User: The two sequences, each numbered from 1 along the chain shown, are these.
Target, the type 4 pilus major pilin from Serratia marcescens (possibly one domain of it): MMEAFISGFENVSVDACPKFVSQAGASFFKIVVGSREVKNTEANQDLDMATLANACISNDDGYGGRPITVYFYDK
Starting binder, a nanobody: QVQLVESGGGLVQAGGSLRLSCAASGADLSLDEMTWFRQAPGKEREFVAAVNLEIGSTTYLPSVKGRFTISRDNAKNTVYLQMSSLKPEDTAVYYCGGTKFGSDNPGNIPDYWGQGTQVTVSS

Predicted structure:
């Protein structure tokens, strides 16, 4: 089993989240936003923009303004 | 089907501490995340803390960061919320949530919810 190097980012803004993930995540094999896996090239899942858009939703007024977290996985 | 049961709530003086527990049980416990929310009377439910069950990373509501700690028991499907330096504004019903693998819920809203446990902080 190959070790993964994980880079974690907290408090990503709702507006920045899709751009940050798509631009910064190009070289990573796996990306998780919150609890949602939006990219995993080992499972033949390229970055899915529809899934990313759903994962980048932080309901600042409905669910207590949960901070968005992004995790990048590299081999 | 996943069932979540909270415990550990109660009455405590300001500045005090409580530890909440959330036990997950059921036939398929493929959860990606466990979360704590709270709801005070007349207010909308608000996010408190979450732990990612794959990597163990945690997320906190900014107003509780440094005072509350979410953790899990690796041998059990149980998550804890250690609350310290409690304030009267922390008074609420605290709910445990669980997010299943592959959830399509927007904003990482949990798929499963417990019934809640009351926390009351007196001044």
């Amino acid at each position: 089993m190959m070790e993964a190097f994980i880079s974690g980012f907290e408090n990503v803004s709702v507006d920045a989240c899709p751009k940050f993930v798509s631009q910064a995540g190009a070289s990573f094999f796996k990306i998780v936003v919150g609890s949602r896996e939006v990219k995993n090239t080992e499972a033949n899942q390229d970055l899915d923009m529809a899934t990313l858009a759903n994962a980048c939703i932080s309901n600042d007024d409905g669910y207590g303004g949960r901070p968005i977290t992004v995790y990048f996985y590299d081999k | 089907q996943v069932q979540l049961v909270e415990s550990g709530g109660g009455l405590v003086q300001a500045g005090g501490s409580l530890r909440l527990s959330c036990a997950a049980s059921g036939a398929d416990l493929s959860l990606d995340e466990m979360t704590w929310f709270r709801q005070a009377p007349g207010k909308e439910r608000e996010f408190v803390a979450a732990v990612n069950l794959e990597i163990g990373s945690t997320t906190y509501l900014p107003s509780v960061k440094g005072r509350f700690t979410i953790s899990r028991d690796n041998a059990k499907n149980t998550v804890y919320l250690q609350m310290s330096s409690l304030k009267p504004e922390d008074t609420a019903v605290y709910y445990c949530g669980g997010t299943k693998f592959g959830s399509d819920n927007p904003g990482n809203i949990p798929d499963y919810w417990g019934q809640g446990t009351q926390v009351t902080v007196s001044s």
Where does the binder sit?

Model: On a patch where strand residues (Ile6, Glu10, Arg36, Glu37, Thr69, Tyr71, Tyr73) meet loops that include Gly34, Ser35 and the stretch from Ser58 to Pro67. It offers aromatic rings, two arginines (Arg36 and Arg66) and several acids, Glu10 and Glu37 among them. In the starting model, the binder's Glu33 in CDR1 forms a salt bridge with Arg66, and Ser57 and Ile55 in CDR2 meet Tyr71. In CDR3, the backbones of Ser103 and Asn105 hydrogen-bond to Arg36, while Asn108 holds Ser35. Structures and binding effects alike are computed by a structure prediction model, not measured.

User: Start with CDR3. Asp104 makes only a light contact with the target's Arg36. What does Asp104Ile do?

Model: It brings a predicted loss, so the starting design remains the reference. Ile104 has no reliably modelled position, so there are no new contacts to read. The mutation removes an acid near an arginine and adds a bulky greasy side chain; either could be the problem, and this round can't separate them.

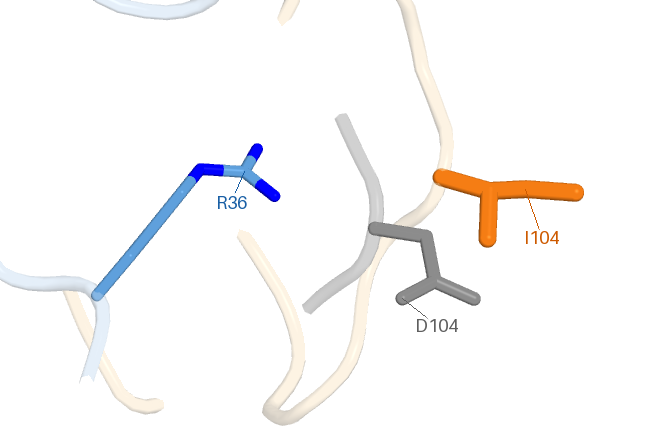
Asp104Ile in close-up, with the old side chain in gray, the new one in orange and the target's Arg36 in blue. The close-ups each come from a single predicted structure, whose polar contacts are dashed; the text follows the consensus of the predictions, so the two can differ.

User: Next, CDR1. Glu33 packs against the target's Ser35 and forms the salt bridge with Arg66. What about Glu33Lys?

Model: This is expected to hurt, and the reference stands. The model does not place Lys33 dependably. Charge offers a likely reason: lysine can't form a salt bridge with Arg66, and two positive side chains repel.

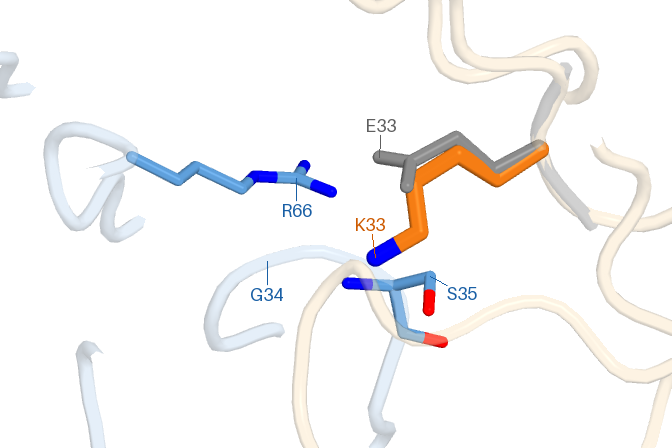
Glu33Lys laid onto the earlier design's pose, near the target's Gly34, Ser35 and Arg66.

User: Back to position 104, with Asp104Gly. The old residue is the same aspartate, lightly touching Arg36.

Model: No real change is predicted, and the mutation is not carried forward. Gly104 still grazes Arg36, though Phe47 in the binder's framework loses its packing on the target's Gly64. Glycine lacks the acid too, so losing that charge probably isn't what hurts Asp104Ile. The bulk or greasiness of isoleucine is the better suspect.

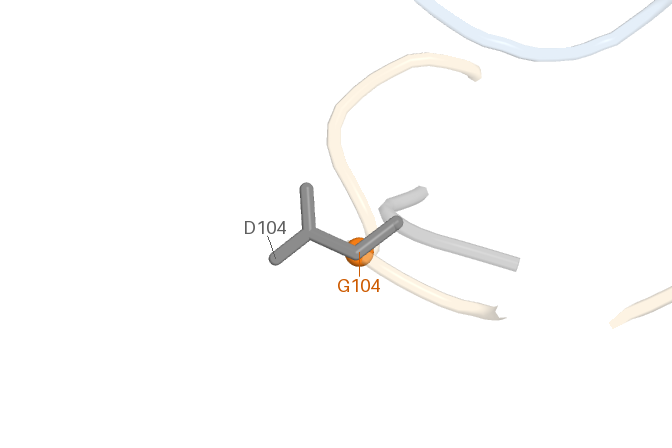
Asp104Gly, with the old binder laid onto the new pose and no target residue close enough to be drawn.

User: Now a pair in CDR1, Asp32Ser with Glu33Asp. Asp32 brushes the target's Ser35, and Glu33 has its packing there plus the salt bridge with Arg66. Aspartate keeps the charge, so is it enough?

Model: Not in this pairing: the prediction is a loss, and the reference is unchanged. Neither new side chain settles into a trustworthy position. Asp33 is shorter than glutamate and may not reach Arg66 as well, but Asp32Ser changes at the same time, so the blame can't be assigned.

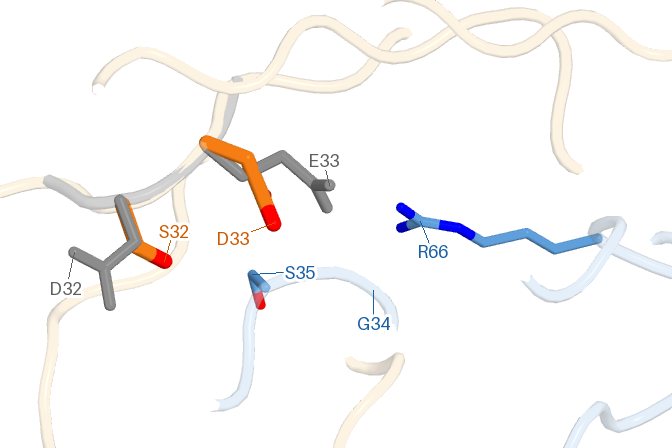
Asp32Ser and Glu33Asp laid onto the earlier design's pose, near the target's Gly34, Ser35 and Arg66.

User: Another pair: Glu33Pro with Gly107Ser. Glu33 is as before, and Gly107 in CDR3 has a backbone-to-backbone hydrogen bond with the target's Asn54.

Model: The pair is expected to hurt, so neither mutation is kept. The model gives no dependable placement for Pro33 or Ser107. Proline has no charge to offer Arg66, which fits the loss, but the change at 107 could contribute as well.

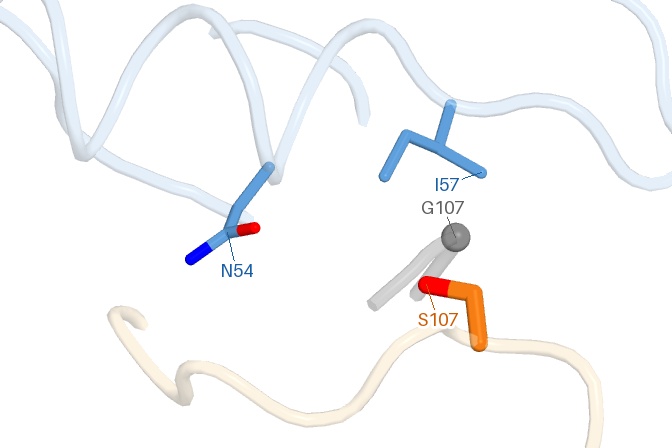
Gly107Ser laid onto the earlier design's pose, near the target's Asn54 and Ile57.

User: In CDR2, take Asn52His with Ser57Arg. Asn52 lightly touches the target's Gly34, while Ser57 packs on Tyr71 and hydrogen-bonds to it.

Model: A predicted loss again, and the reference keeps Asn52 and Ser57. Neither new residue is confidently positioned. Arginine is far larger than serine and may not fit where Ser57 sat against Tyr71. Still, the two mutations arrive together, so histidine isn't ruled out as the cause.

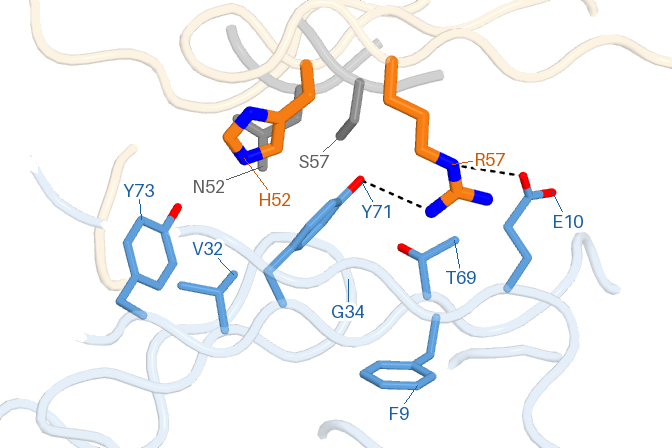
Asn52His and Ser57Arg near the target's Glu10, Gly34, Tyr71 and Tyr73, among other residues.

User: What if position 33 turns aromatic, with Glu33Trp? The old glutamate still has Ser35 and the Arg66 salt bridge.

Model: The model again predicts a loss, and Glu33 stays in the reference. Trp33 finds no position the model is sure of. A neutral ring can't replace the salt bridge, which is probably at least part of the cost.

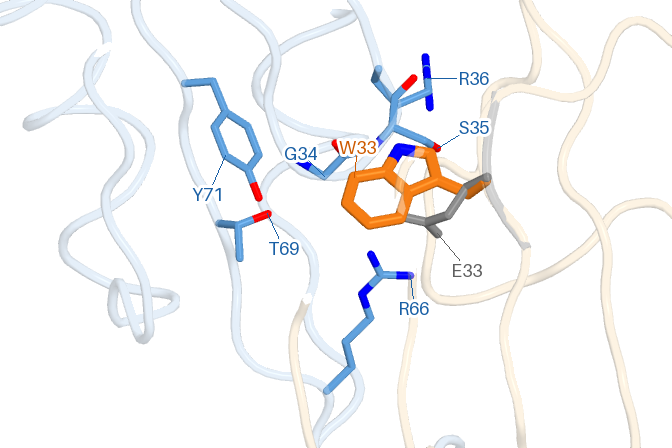
Glu33Trp laid onto the earlier design's pose, near the target's Ser35, Arg36, Arg66 and Tyr71, among other residues.

User: Now Pro106Tyr in CDR3. Pro106 only skims the target's Asn54 and Ile57.

Model: Here there is a predicted gain, and Tyr106 enters the reference. Oddly, Tyr106 itself has no steady contact with the target. The differences lie nearby: Gly102 gains a backbone-to-backbone hydrogen bond with Glu37, and Asn105 packs on Ser35, while Phe47 loses Gly64. Replacing a rigid proline may let CDR3 settle differently, though the contacts don't prove it.

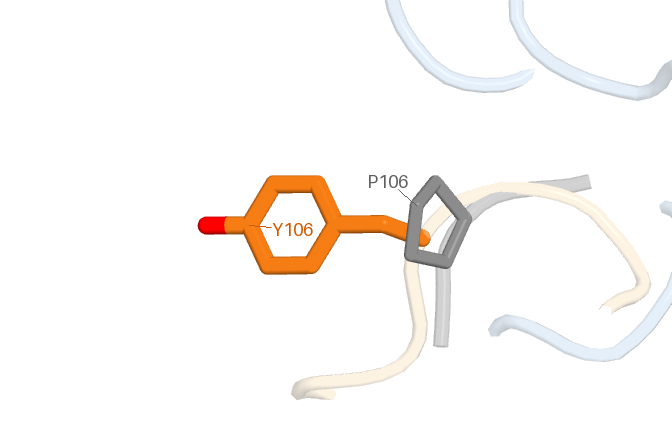
Pro106Tyr, with the old binder laid onto the new pose and no target residue close enough to be drawn.

User: With Tyr106 in place, try Asn105Arg and Ile109Val together. Asn105 packs on Ser35 and hydrogen-bonds to both its side chain and its backbone. Ile109 has no steady contact in this model.

Model: The outcome is about level, so the reference is not updated. Arg105 keeps a hydrogen bond to Ser35 and packs on both Ser35 and Arg36, and Val109 packs on Asp61. The longer arginine reaches more of the target but loses the bond to Ser35's backbone, so gains and losses may roughly cancel.

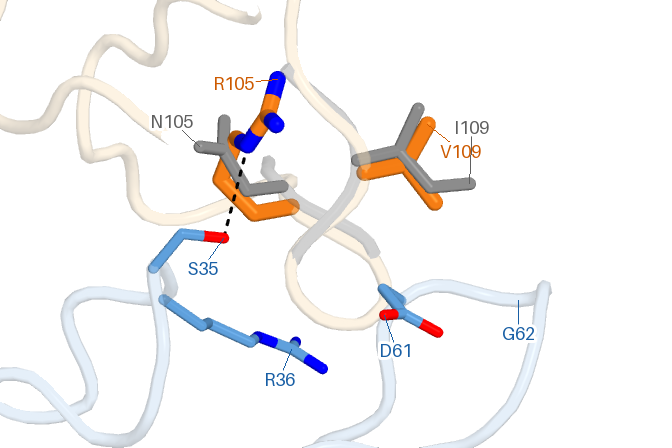
Asn105Arg and Ile109Val near the target's Ser35, Arg36, Asp61 and Gly62.

User: Next, Asn52His returns, this time with Tyr106Pro. Asn52 now packs on the target's Tyr71, and Tyr106 still has no steady contact.

Model: A large predicted loss, and both mutations are dropped. Neither His52 nor Pro106 has a reliable modelled position. Restoring proline undoes the change that helped earlier, which makes it a natural suspect, but the pair doesn't isolate it and the contacts don't explain so steep a fall.

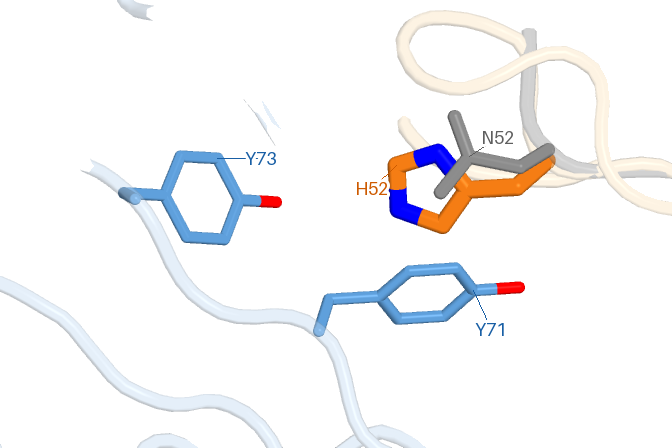
Asn52His laid onto the earlier design's pose, near the target's Tyr71 and Tyr73.

User: Then Asn52His with Ser57Ala, keeping Tyr106. Asn52 packs on Tyr71, and Ser57 hydrogen-bonds to the target's Glu10 and Tyr71.

Model: This pair is expected to help, and both mutations join the reference. His52 packs on Tyr71 and adds a hydrogen bond to Tyr73. Ala57 only grazes Tyr71, giving up serine's hydrogen bonds, and Asn108 loses its packing on Arg66. Histidine is both aromatic and polar, which suits two neighboring tyrosines. That may outweigh what serine loses, though the two effects aren't separated.

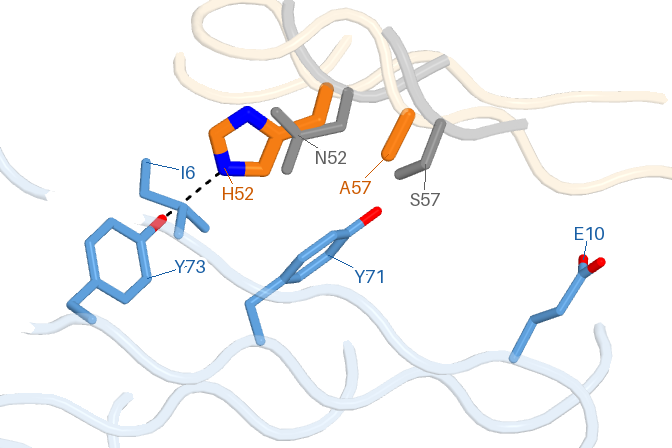
Asn52His and Ser57Ala near the target's Ile6, Glu10, Tyr71 and Tyr73.

User: In this new reference, Tyr106 packs on the target's Arg36 and hydrogen-bonds to it. What does Tyr106Gln do?

Model: Essentially nothing, by prediction, so Tyr106 remains. Gln106 has no steady contact with the target, yet the outcome holds level. The direct contact between Tyr106 and Arg36 therefore seems to contribute little on its own.

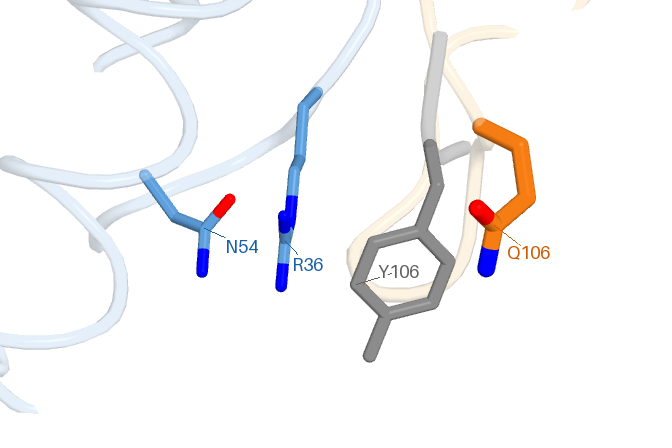
Tyr106Gln near the target's Arg36 and Asn54.

User: And going backward at two places, His52Asn with Tyr106Pro? His52 has Tyr71 and the hydrogen bond to Tyr73, and Tyr106 has Arg36.

Model: A steep loss is predicted, and the reference keeps His52 and Tyr106. Asn52 merely grazes Tyr71 and Tyr73, and Pro106 grazes Arg36. Ala57 gains packing on Tyr71, but Glu54 loses Ile6, Phe101 loses Tyr71, and Gly102 loses its backbone bond with Ser35. Asparagine lacks histidine's aromatic ring, which may weaken the hold on the tyrosines. How much proline adds to the damage is unresolved.

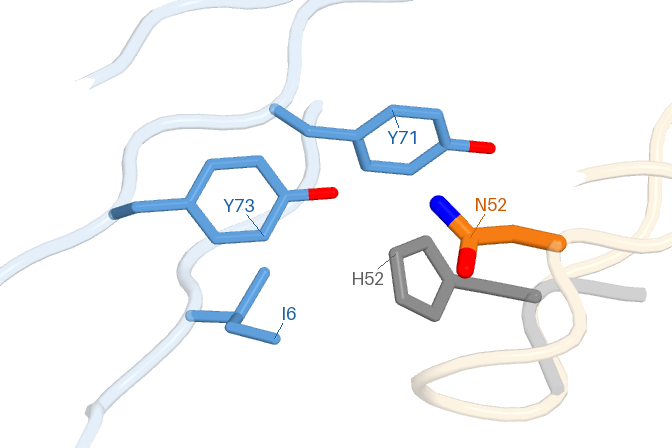
His52Asn near the target's Ile6, Tyr71 and Tyr73.

User: Now Gly102Ser with Asn105Arg. Gly102 pairs backbone to backbone with the target's Ser35 and Glu37. Asn105 packs on Ser35 and hydrogen-bonds to its backbone.

Model: The model predicts a gain, and both mutations are carried forward. Ser102 keeps both backbone bonds. Arg105 packs on Ser35 and Arg36, and its own backbone hydrogen-bonds to Arg36. Elsewhere, Leu61 gains packing on Gly65, and Tyr106 trades its hydrogen bond with Arg36 for packing on Asn54. Arginine's longer side chain may help by covering more surface, but Asn105Arg was neutral in its earlier pairing, and Gly102Ser is never seen alone here.

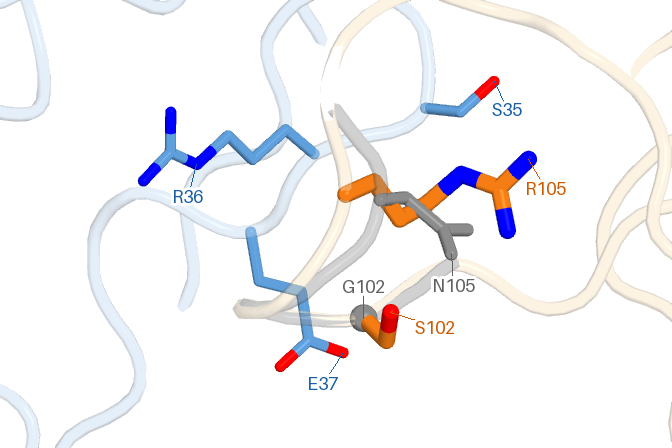
Gly102Ser and Asn105Arg near the target's Ser35, Arg36 and Glu37.

User: Would more grease in CDR2 help, with Ala50Leu and Thr59Ile? Ala50 barely meets the target's Arg66, and Thr59 packs on Pro67 and Thr69.

Model: The pair is expected to hurt, so Ala50 and Thr59 stay. Locally it looks richer: Leu50 packs on Arg66, and Ile59 adds Glu10 to Pro67 and Thr69. But Leu61 loses Gly65, Tyr106 loses Asn54, and the salt bridge between the binder's Lys65 and the target's Glu10 disappears. The added bulk may disturb these neighbors; which mutation matters more is unknown.

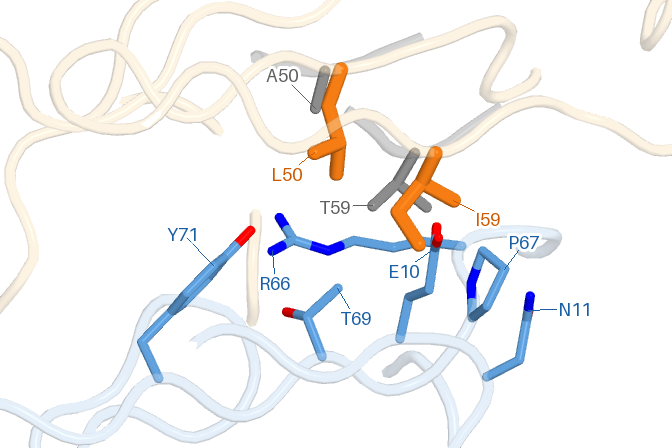
Ala50Leu and Thr59Ile near the target's Glu10, Arg66, Pro67 and Thr69, among other residues.

User: A gentler one: Thr58Ser. Thr58 just touches the target's Glu10.

Model: The prediction barely moves, and Thr58 is retained. Ser58 touches Glu10 just as lightly, although the Lys65 salt bridge with Glu10 is missing from this model too. Serine is small and polar like threonine, so a level result is unsurprising.

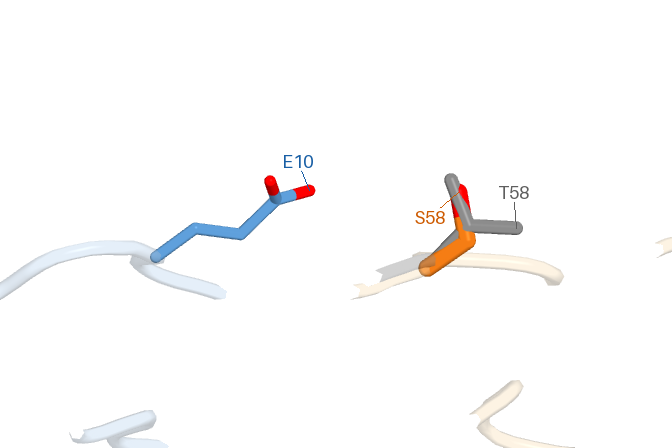
Thr58Ser near the target's Glu10.

User: Then His52Ile with Thr58Arg. His52 now packs on Ile6 and Tyr71 and hydrogen-bonds to Tyr73, while Thr58 still only brushes Glu10.

Model: A large predicted loss, with the reference unchanged. Neither Ile52 nor Arg58 is placed with confidence. Isoleucine can't make a side-chain hydrogen bond to Tyr73, a plausible part of the cost, but Arg58 is a second possible culprit.

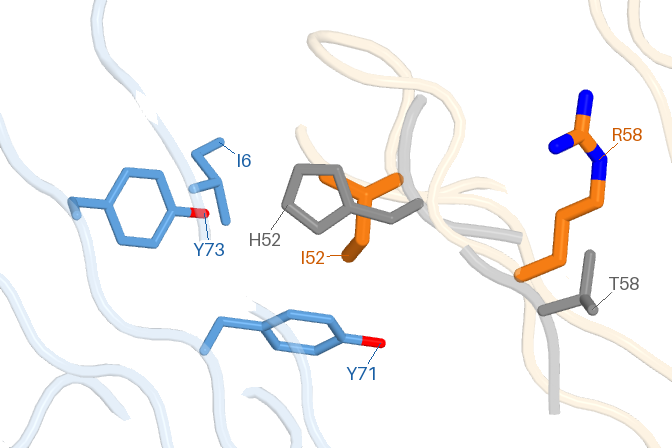
His52Ile and Thr58Arg near the target's Ile6, Tyr71 and Tyr73.

User: His52Trp keeps an aromatic ring and changes nothing else. Is that enough to hold Ile6, Tyr71 and Tyr73?

Model: Apparently not: the predicted loss is large, and His52 stays. The model finds no dependable position for Trp52. Tryptophan is much bulkier than histidine, so it may simply not fit. Being aromatic is not sufficient here.

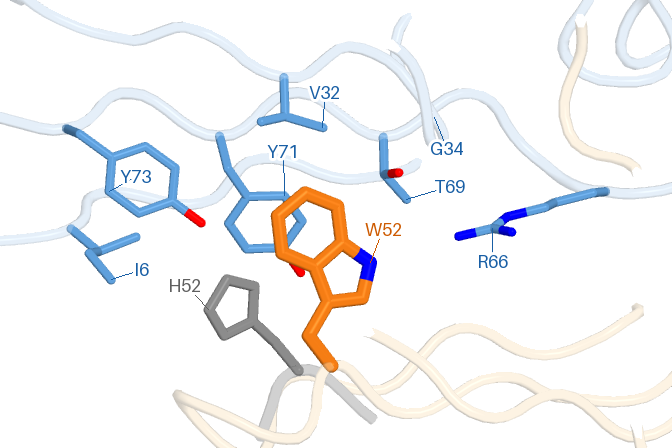
His52Trp near the target's Ile6, Gly34, Tyr71 and Tyr73, among other residues.

User: And a small, greasy choice, His52Val? The old contacts are the same three.

Model: That is also expected to hurt badly, and the reference holds. Val52 still packs on Tyr71 but loses Ile6 and the hydrogen bond to Tyr73. Around it, Glu33 gains a hydrogen bond to Tyr71, Ile55 swaps Tyr71 for Ala4, and Ala57 picks up Ile6, while Glu54 loses Ile6 and Lys65 loses Glu10. Valine has no polar side-chain group for Tyr73, and the new contacts evidently don't compensate.

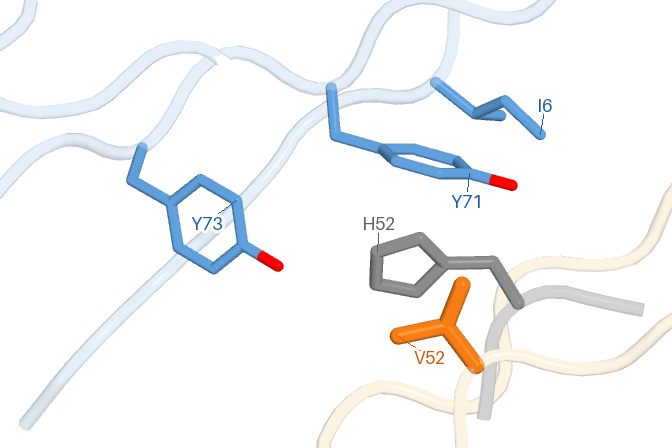
His52Val near the target's Ile6, Tyr71 and Tyr73.

User: So which design comes out on top?

Model: The one carrying Asn52His, Ser57Ala, Gly102Ser, Asn105Arg and Pro106Tyr. Its predicted gain over the start is large, though the modelled interface is only moderately confident.
Best design: QVQLVESGGGLVQAGGSLRLSCAASGADLSLDEMTWFRQAPGKEREFVAAVHLEIGATTYLPSVKGRFTISRDNAKNTVYLQMSSLKPEDTAVYYCGGTKFSSDRYGNIPDYWGQGTQVTVSS

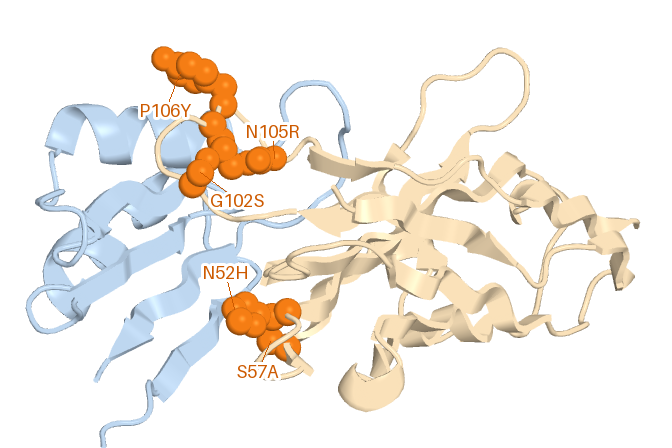
The whole final complex, target in pale blue and binder in pale orange, with the side chains that differ from the start as orange spheres.

User: What, then, does this target want from a binder?

Model: The predictions favor four things.

First, an acid facing Arg66. Glu33 fills that role, and lysine or tryptophan there is predicted to hurt. Aspartate and proline also lose, though each was tested alongside another mutation.

Second, a medium-sized side chain, both aromatic and polar, between Ile6, Tyr71 and Tyr73. His52 fits this best. Tryptophan and valine each cost a lot alone, and isoleucine and asparagine do so in pairs. Histidine's benefit appears beside Ala57; its pairings with Arg57 and Pro106 lose. A small residue at 57 is therefore the safer choice.

Third, a CDR3 whose backbone bonds to Ser35, Arg36 and Glu37, as residues 102, 103 and 105 do in the final model. Ser102 and Arg105 are favored as a pair, without proof of either alone. At 106, tyrosine beats proline, and glutamine matches tyrosine. At 104, glycine is tolerated but isoleucine is not. Asn108, which hydrogen-bonds to Ser35, was never varied, so its importance is only suggested by its contacts.

Fourth, restraint at the CDR2 edge. Ala50 and Thr59 are better left alone than enlarged together, and serine is acceptable at 58. Extra greasy contact there does not make up for contacts lost elsewhere, including the salt bridge between Lys65 and Glu10. That bridge also vanishes in the level Thr58Ser round, so its loss alone need not be costly.